Antibody substitutions against a Bacillota HMA domain-containing protein

A helical threonine stands out on the target, an HMA domain-containing protein from Bacillota: all three heavy-chain binding loops (CDRs) of the starting antibody Fv meet it. The light chain covers nearby loops and part of another helix.

Target sequence: MKLTKGVSITVQKKSTYRVGGLKGEHCRDRIEHTLSHLDGVSGVDVDLTSKKVTIEYNSEVVADGYIEETLQTLGYSIQG

Starting Fv: VH: EVTLKESGPALVKPTQTLTLTCTFSGFSLSTPGIAVGWIRQPPGKALEWLANILFNDVKLYNPSLKNRLTISKDTSKNQVVLTMTNMDPVDTATYYCARLYEGYIDVWGQGTMVTVSS VL: DIQMTQSPSSLSASVGDRVTITCLASEDVDIFLAWYQQKPGKAPKLLIYAADNLYSGVPSRFSGSGSGTDYTLTISSLQPEDFATYYCQQYAGIPETFGGGTKVEIK

In silico complex, binder last:
Amino acid sequence: MKLTKGVSITVQKKSTYRVGGLKGEHCRDRIEHTLSHLDGVSGVDVDLTSKKVTIEYNSEVVADGYIEETLQTLGYSIQG
Amino acid sequence: EVTLKESGPALVKPTQTLTLTCTFSGFSLSTPGIAVGWIRQPPGKALEWLANILFNDVKLYNPSLKNRLTISKDTSKNQVVLTMTNMDPVDTATYYCARLYEGYIDVWGQGTMVTVSS
Amino acid sequence: DIQMTQSPSSLSASVGDRVTITCLASEDVDIFLAWYQQKPGKAPKLLIYAADNLYSGVPSRFSGSGSGTDYTLTISSLQPEDFATYYCQQYAGIPETFGGGTKVEIK
């Protein structure tokens, strides 16, 4: 059972980023596709109304700043 | 100085697979914020985006062509490779590789003309 | 797909003229819009990114404006080297898409 490896529960993180440039479903598809292909990412949610991107990931696999760098590479701004 | 140069066959027969190599210099594709992409332009027509590969190996494909396209990189050789299967005369175009920064293209290669005919 | 409708498709102008080219996106691209110049037989060159940012080394007679779905490239005083085809491009969504181009010709 994957979740019963309890070490993963303590290293699983959920981060929310306020992201500039989120306007339509094409933005959602672009971000979800890109982030879902990163090793260690298990969930991606894009809220076009609140302009927030929420990521569930393994903090031992996903390096600090890696999600921000990926979003910036696509041209999105990180606002908090 | 940033440069990109496309190489590959000038002539391809219908149904064959096209392989194009982009050799670049003056930057690293390991640098966050950087991507390399491929764009084509049929003679006298508008530009069409094909694919991007990001610094972290994420690949984005034009959905209308995704079953035919494969993009890969070799960061140690400063190369990006595009493979396009089942070529057809309508795929005749100049193929460009390009550097992207923050989603926009800031440097283009000179392009290579690929003609698809029997 | 986000369609980019560029107008006019061609225009004739004289050196010194003000030229305005428009690009209409089929949905909001939120300034993820670039303008390129292409001369015959050459690769495109970046002029403007993020709707209104002048790329390094581009002459100040070029400017971009707009938001949402409506974008404009302006050349304030056309020079001999500006006779070319101009393309807008959105990079907000997948696929990234280009306008059909505007050919600027000498009158």

That threonine is Thr73, with numbering sequential along each chain rather than by an antibody scheme. All structures and binding effects here are computed, and none has been tested experimentally. Each candidate is made from and compared with the parent, the best design so far.

1. Heavy-chain Phe55 in CDR-H2 rests on target Glu69 and Thr73, while the backbone of light-chain Ala92 in CDR-L3 hydrogen-bonds to target Tyr76. What follows from heavy-chain p.Phe55Tyr with light-chain p.Ala92Phe? Result: a predicted loss. The candidate cannot be placed reliably on the target. Added bulk may be responsible, but neither substitution is tested alone.

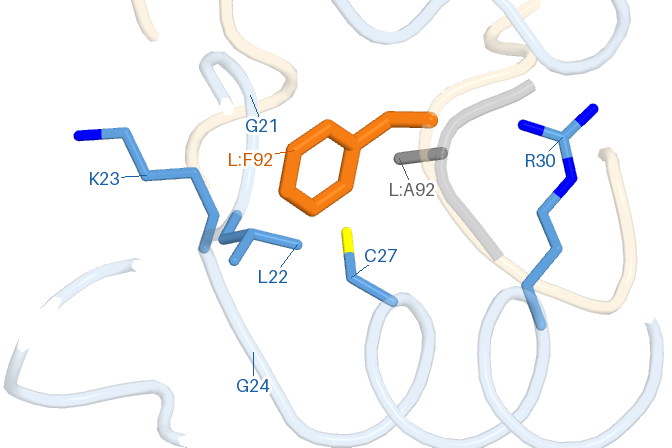
Light-chain p.Ala92Phe, with the old side chain gray, the new one orange, and target residues including Gly21, Cys27 and Arg30 blue. Each close-up shows one of several predicted models, with close polar atoms joined by dashes; the description keeps to bonds found in a majority of the models.

2. Light-chain Asp30 in CDR-L1 lies against target Gly21 and Lys23 and hydrogen-bonds to the Gly21 backbone. How does p.Asp30Gly fare? Result: it is expected to enhance affinity greatly, and this candidate becomes the parent. Glycine only grazes Lys23, while heavy-chain Phe55 gains contact with target Thr70. Perhaps burying the carboxylate costs more than its hydrogen bond repays, or glycine lets the loop settle more comfortably.

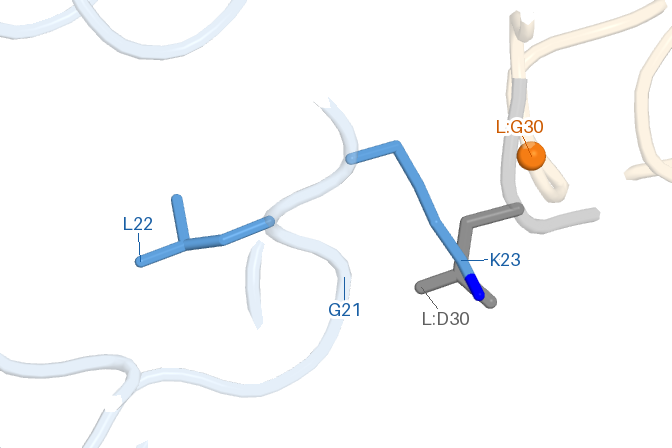
Light-chain p.Asp30Gly beside target Gly21, Leu22 and Lys23.

3. In the same loop, light-chain Asp28 contacts target Lys23. What does p.Asp28Tyr do? Result: the modelled interaction gets much weaker. No dependable bound arrangement emerges. A small acidic side chain plausibly suits the positive lysine better than a large neutral ring does.

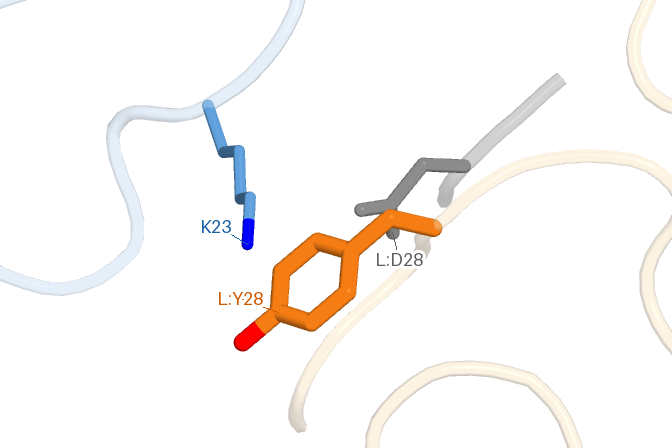
Light-chain p.Asp28Tyr beside target Lys23.

4. Heavy-chain Val58 in CDR-H2 sits against target Thr34 and Leu38, and heavy-chain Glu102 in CDR-H3 hydrogen-bonds to target Gln72. How do p.Val58Ile and p.Glu102Lys perform together? Result: the candidate scores below the parent. Isoleucine additionally reaches target Thr70, but lysine merely brushes the target from Gln72 to Gly75, and heavy-chain Lys59 loses its backbone hydrogen bond to target His33. The lost bonds may outweigh the added packing, though each substitution's share is unknown.

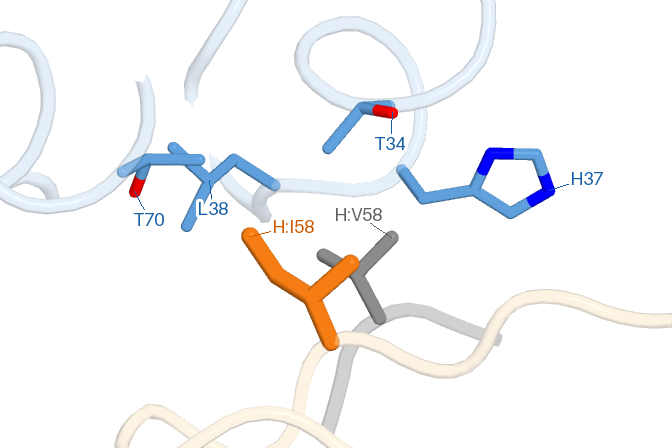
Heavy-chain p.Val58Ile among target Thr34, His37, Leu38 and Thr70.

5. Heavy-chain Gly33 in CDR-H1 and Lys59 in CDR-H2 form backbone hydrogen bonds to target Thr73 and His33, respectively. What happens with p.Gly33Arg and p.Lys59Thr? Result: a predicted gain, and both pass into the new parent. The backbone bonds persist, and arginine also lies against target Gln72 and hydrogen-bonds to it. That extra reach is a plausible cause, although a contribution from threonine cannot be excluded.

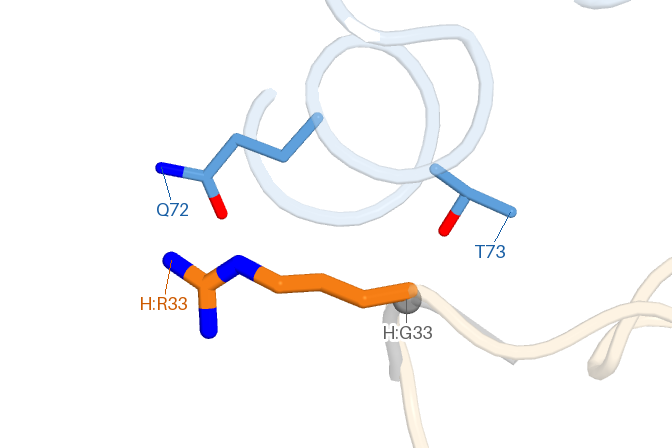
Heavy-chain p.Gly33Arg with target Gln72 and Thr73.

6. Heavy-chain Phe55 now spans target Tyr66, Glu69, Thr70 and Thr73, while heavy-chain Val58 meets target Thr34, His37 and Leu38. What is the effect of p.Phe55His with p.Val58Tyr? Result: the pair comes out far behind in the prediction. Histidine hydrogen-bonds to Thr73 but leaves Tyr66 and Thr70. The new tyrosine bonds to the backbone of target His33, while heavy-chain Thr59 loses its bond to that residue. The new polar contacts apparently fail to repay what is lost.

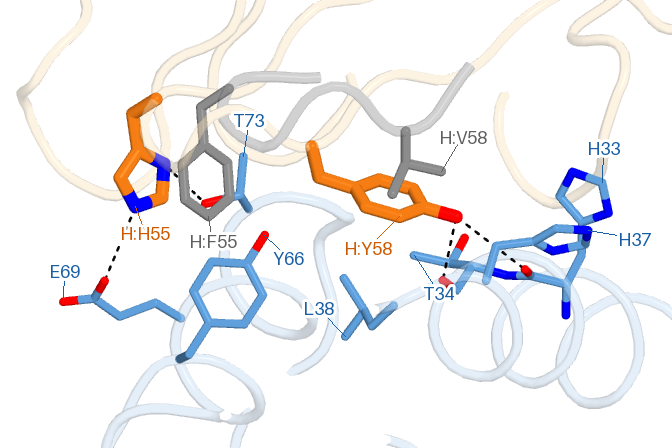
Heavy-chain p.Val58Tyr and p.Phe55His near target His33, Thr34, His37, Glu69 and Thr73.

7. Light-chain Tyr91 in CDR-L3 hydrogen-bonds through its backbone to target Arg30. How does p.Tyr91Gln compare? Result: it is expected to reduce affinity. The bond survives, so the contacts do not explain the difference. The ring may help support the antibody's own loops.

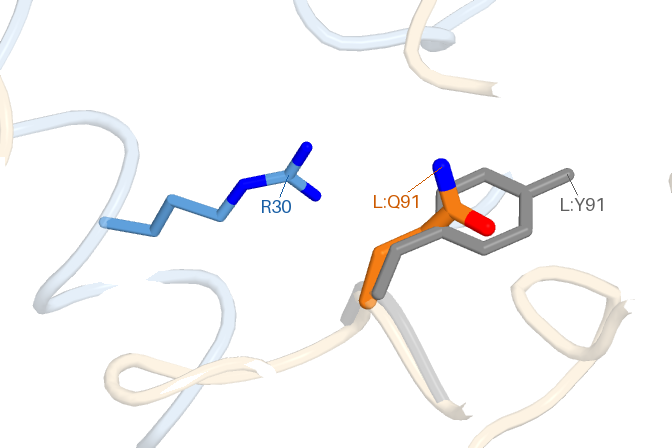
Light-chain p.Tyr91Gln beside target Arg30.

8. Heavy-chain Phe55 covers the target helix between Tyr66 and Thr73, and light-chain Glu27 in CDR-L1 leans on target His26. What comes of heavy-chain p.Phe55Met with light-chain p.Glu27Met? Result: a large predicted loss. The complex is too uncertain for contacts to be assigned. Flexible methionine may be a poor replacement for a flat ring, but losing the light-chain charge could also matter.

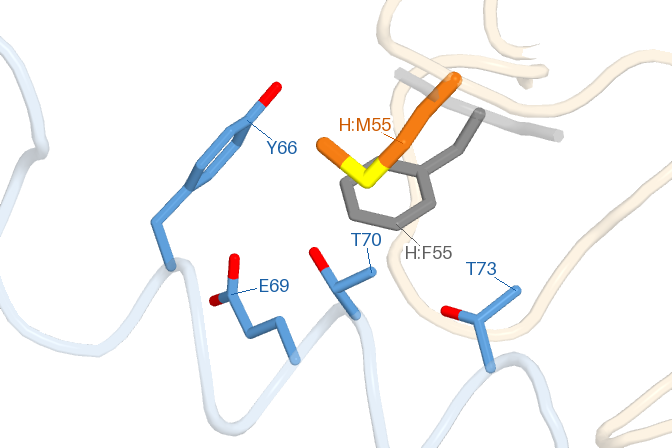
Heavy-chain p.Phe55Met, laid onto the parent's pose, with target Tyr66, Glu69, Thr70 and Thr73.

9. Light-chain Glu27 touches target His26, while light-chain Asp28 touches target Lys23 and makes a backbone hydrogen bond to His26. Where do p.Glu27Asp and p.Asp28Pro leave the candidate? Result: it scores far below the parent. Both new residues make only glancing contact, and the heavy chain loses packing against target Tyr66 and His37. Proline restricts the backbone and lacks an amide hydrogen, so it may distort this loop.

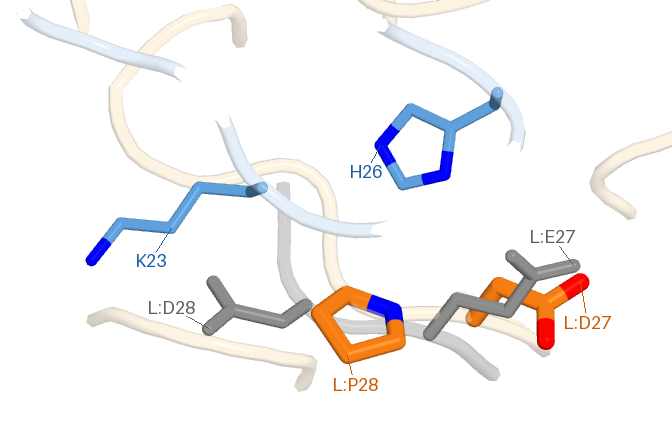
Light-chain p.Asp28Pro and p.Glu27Asp with target Lys23 and His26.

10. Light-chain Phe32 in CDR-L1 nestles against target Gly21, Gly75 and Tyr76, and heavy-chain Phe55 lies along the Thr73 helix. What about light-chain p.Phe32Gln with heavy-chain p.Phe55Tyr? Result: the modelled interaction gets weaker. Glutamine hydrogen-bonds to the target backbone at Leu74 and Gly75 but retains packing only with Tyr76. The new tyrosine bonds to target Glu69 while giving up Tyr66 and Thr70. Even with a new salt bridge from light-chain Asp28 to target Lys23, the polar gains seem not to offset the lost ring contacts.

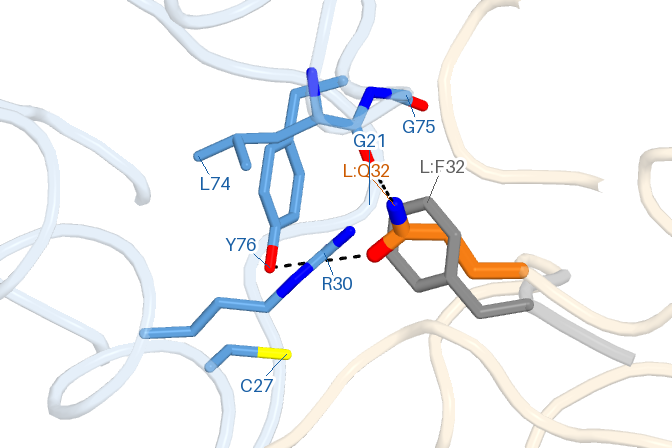
Light-chain p.Phe32Gln near target Gly21, Leu74, Gly75 and Tyr76.

11. Light-chain Glu27 rests against target His26. What does p.Glu27Asp do alone? Result: predicted affinity is essentially unchanged, and the parent stays. Aspartate keeps the contact and adds a hydrogen bond to His26, so either acid appears to fit. This points to proline, alone or in combination, as the difficulty in candidate 9.

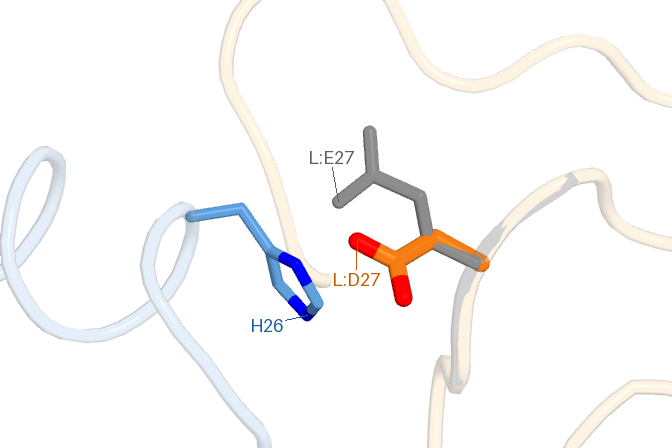
Light-chain p.Glu27Asp beside target His26.

12. Heavy-chain Pro32 in CDR-H1 abuts target Glu69. How does p.Pro32His turn out? Result: it comes out behind in the prediction. Histidine still meets Glu69, while target His26 trades a hydrogen bond with light-chain Asp28 for one with light-chain Glu27. These contacts offer no clear explanation, though proline's rigidity may help shape CDR-H1.

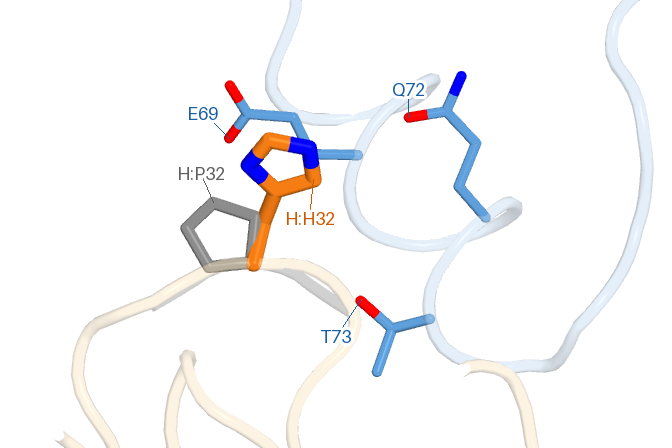
Heavy-chain p.Pro32His with target Glu69, Gln72 and Thr73.

13. Heavy-chain Gly103 in CDR-H3 hydrogen-bonds to target Thr73, backbone to backbone. What follows from p.Gly103Gln? Result: it is expected to reduce affinity sharply. Glutamine bonds to the Thr73 backbone and touches target Leu74, but the direct link between the backbones is gone. Such a close approach probably favors a residue with no side chain.

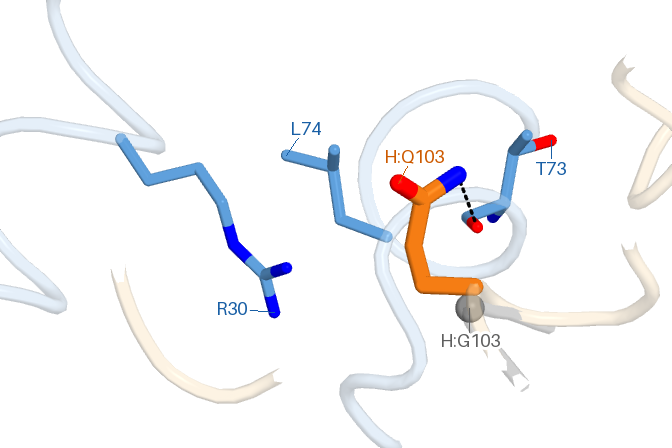
Heavy-chain p.Gly103Gln among target Arg30, Thr73 and Leu74.

14. Light-chain Ile94 in CDR-L3 lies along target Arg30. What is the effect of p.Ile94Glu? Result: the candidate scores below the parent. Glutamate only skims target Arg30 and His33, and it is light-chain Glu96 that gains a salt bridge to the arginine. Heavy-chain contacts with target His33 and His37 are also lost. Nonpolar packing against Arg30 seems more useful at this position than an opposite charge.

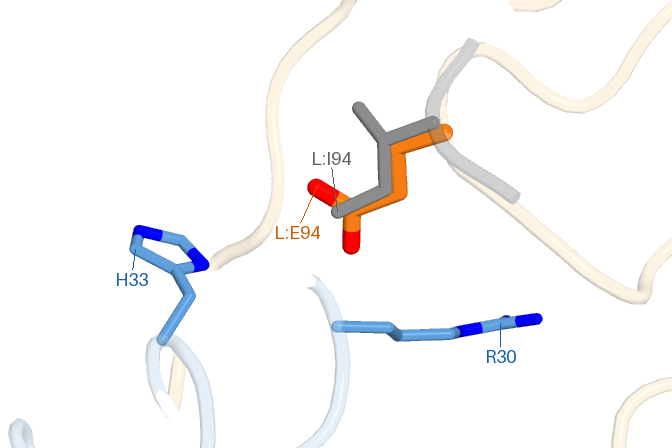
Light-chain p.Ile94Glu with target Arg30 and His33.

15. The backbones of heavy-chain Thr59 and Gly103 bond to target His33 and Thr73, respectively. How do p.Thr59His and p.Gly103Lys fare? Result: the modelled interaction becomes far weaker. Its geometry is uncertain. Crowding at position 103 would agree with candidate 13, although histidine may contribute.

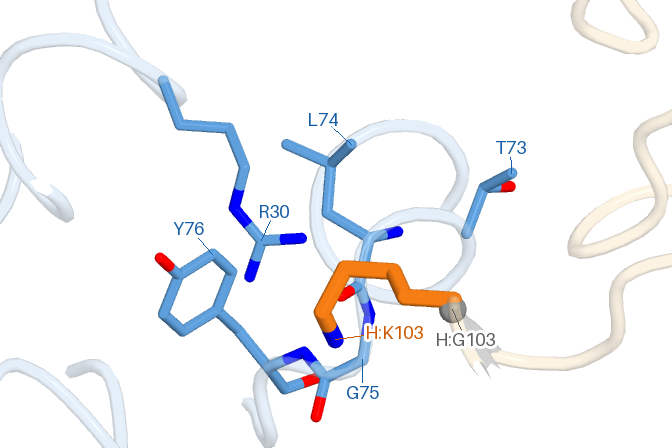
Heavy-chain p.Gly103Lys, laid onto the parent's pose, near target Arg30 and Thr73 through Tyr76.

16. Heavy-chain Arg33 holds target Gln72 by packing and a hydrogen bond, and its backbone bonds to target Thr73. What does p.Arg33Asp do? Result: a large predicted loss. No trustworthy placement is found. Since glycine is tolerated here, losing the Gln72 contact is probably only part of the reason, and aspartate may also be repelled by nearby target Glu69.

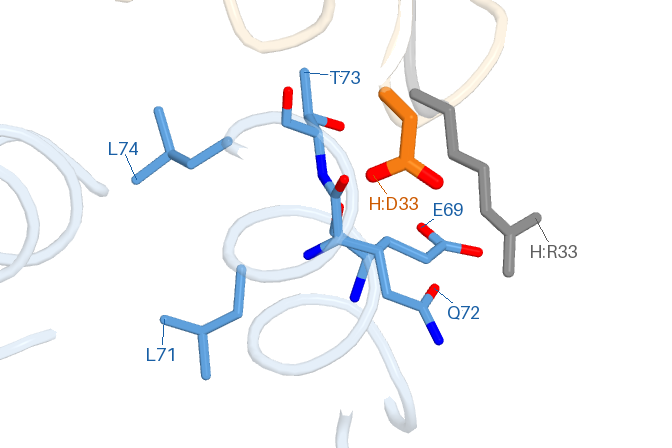
Heavy-chain p.Arg33Asp, laid onto the parent's pose, near target Glu69, Gln72 and Thr73.

The best design overall is candidate 5, which carries light-chain p.Asp30Gly with heavy-chain p.Gly33Arg and p.Lys59Thr. It comes out far ahead of the start in the prediction, and its interface is modelled with confidence.

Final Fv: VH: EVTLKESGPALVKPTQTLTLTCTFSGFSLSTPRIAVGWIRQPPGKALEWLANILFNDVTLYNPSLKNRLTISKDTSKNQVVLTMTNMDPVDTATYYCARLYEGYIDVWGQGTMVTVSS VL: DIQMTQSPSSLSASVGDRVTITCLASEDVGIFLAWYQQKPGKAPKLLIYAADNLYSGVPSRFSGSGSGTDYTLTISSLQPEDFATYYCQQYAGIPETFGGGTKVEIK

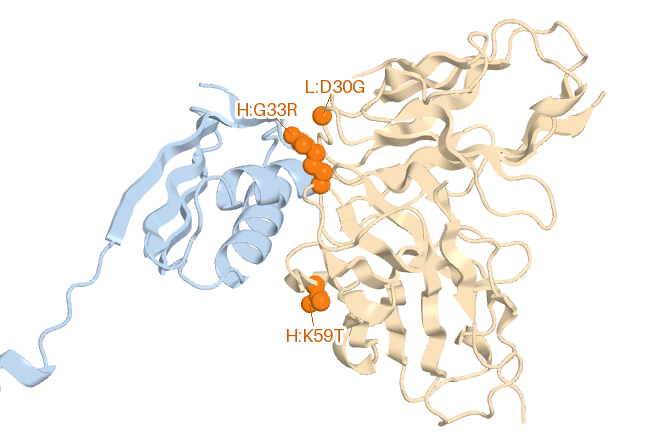
The whole final complex, with the target pale blue, the antibody pale orange, and side chains that differ from the start as orange spheres.

Around target Thr73, the predictions favor backbone hydrogen bonds from heavy-chain positions 33 and 103, with glycine at 103. They favor proline at heavy-chain 32 and an arginine at 33 that reaches target Gln72, accompanied by threonine at 59. Nonpolar heavy-chain Phe55 and Val58 cover the helices, although their replacements are only tested in pairs. In the light chain, the preferred pattern is either acid at 27, aspartate at 28, glycine at 30, tyrosine at 91, isoleucine at 94 against target Arg30 and, less certainly, phenylalanine at 32.

The predictions argue against long side chains at heavy-chain 103, an acid at heavy-chain 33 or light-chain 30 or 94, and tyrosine or proline at light-chain 28. They also discourage giving up snug nonpolar packing for extra hydrogen bonds or salt bridges.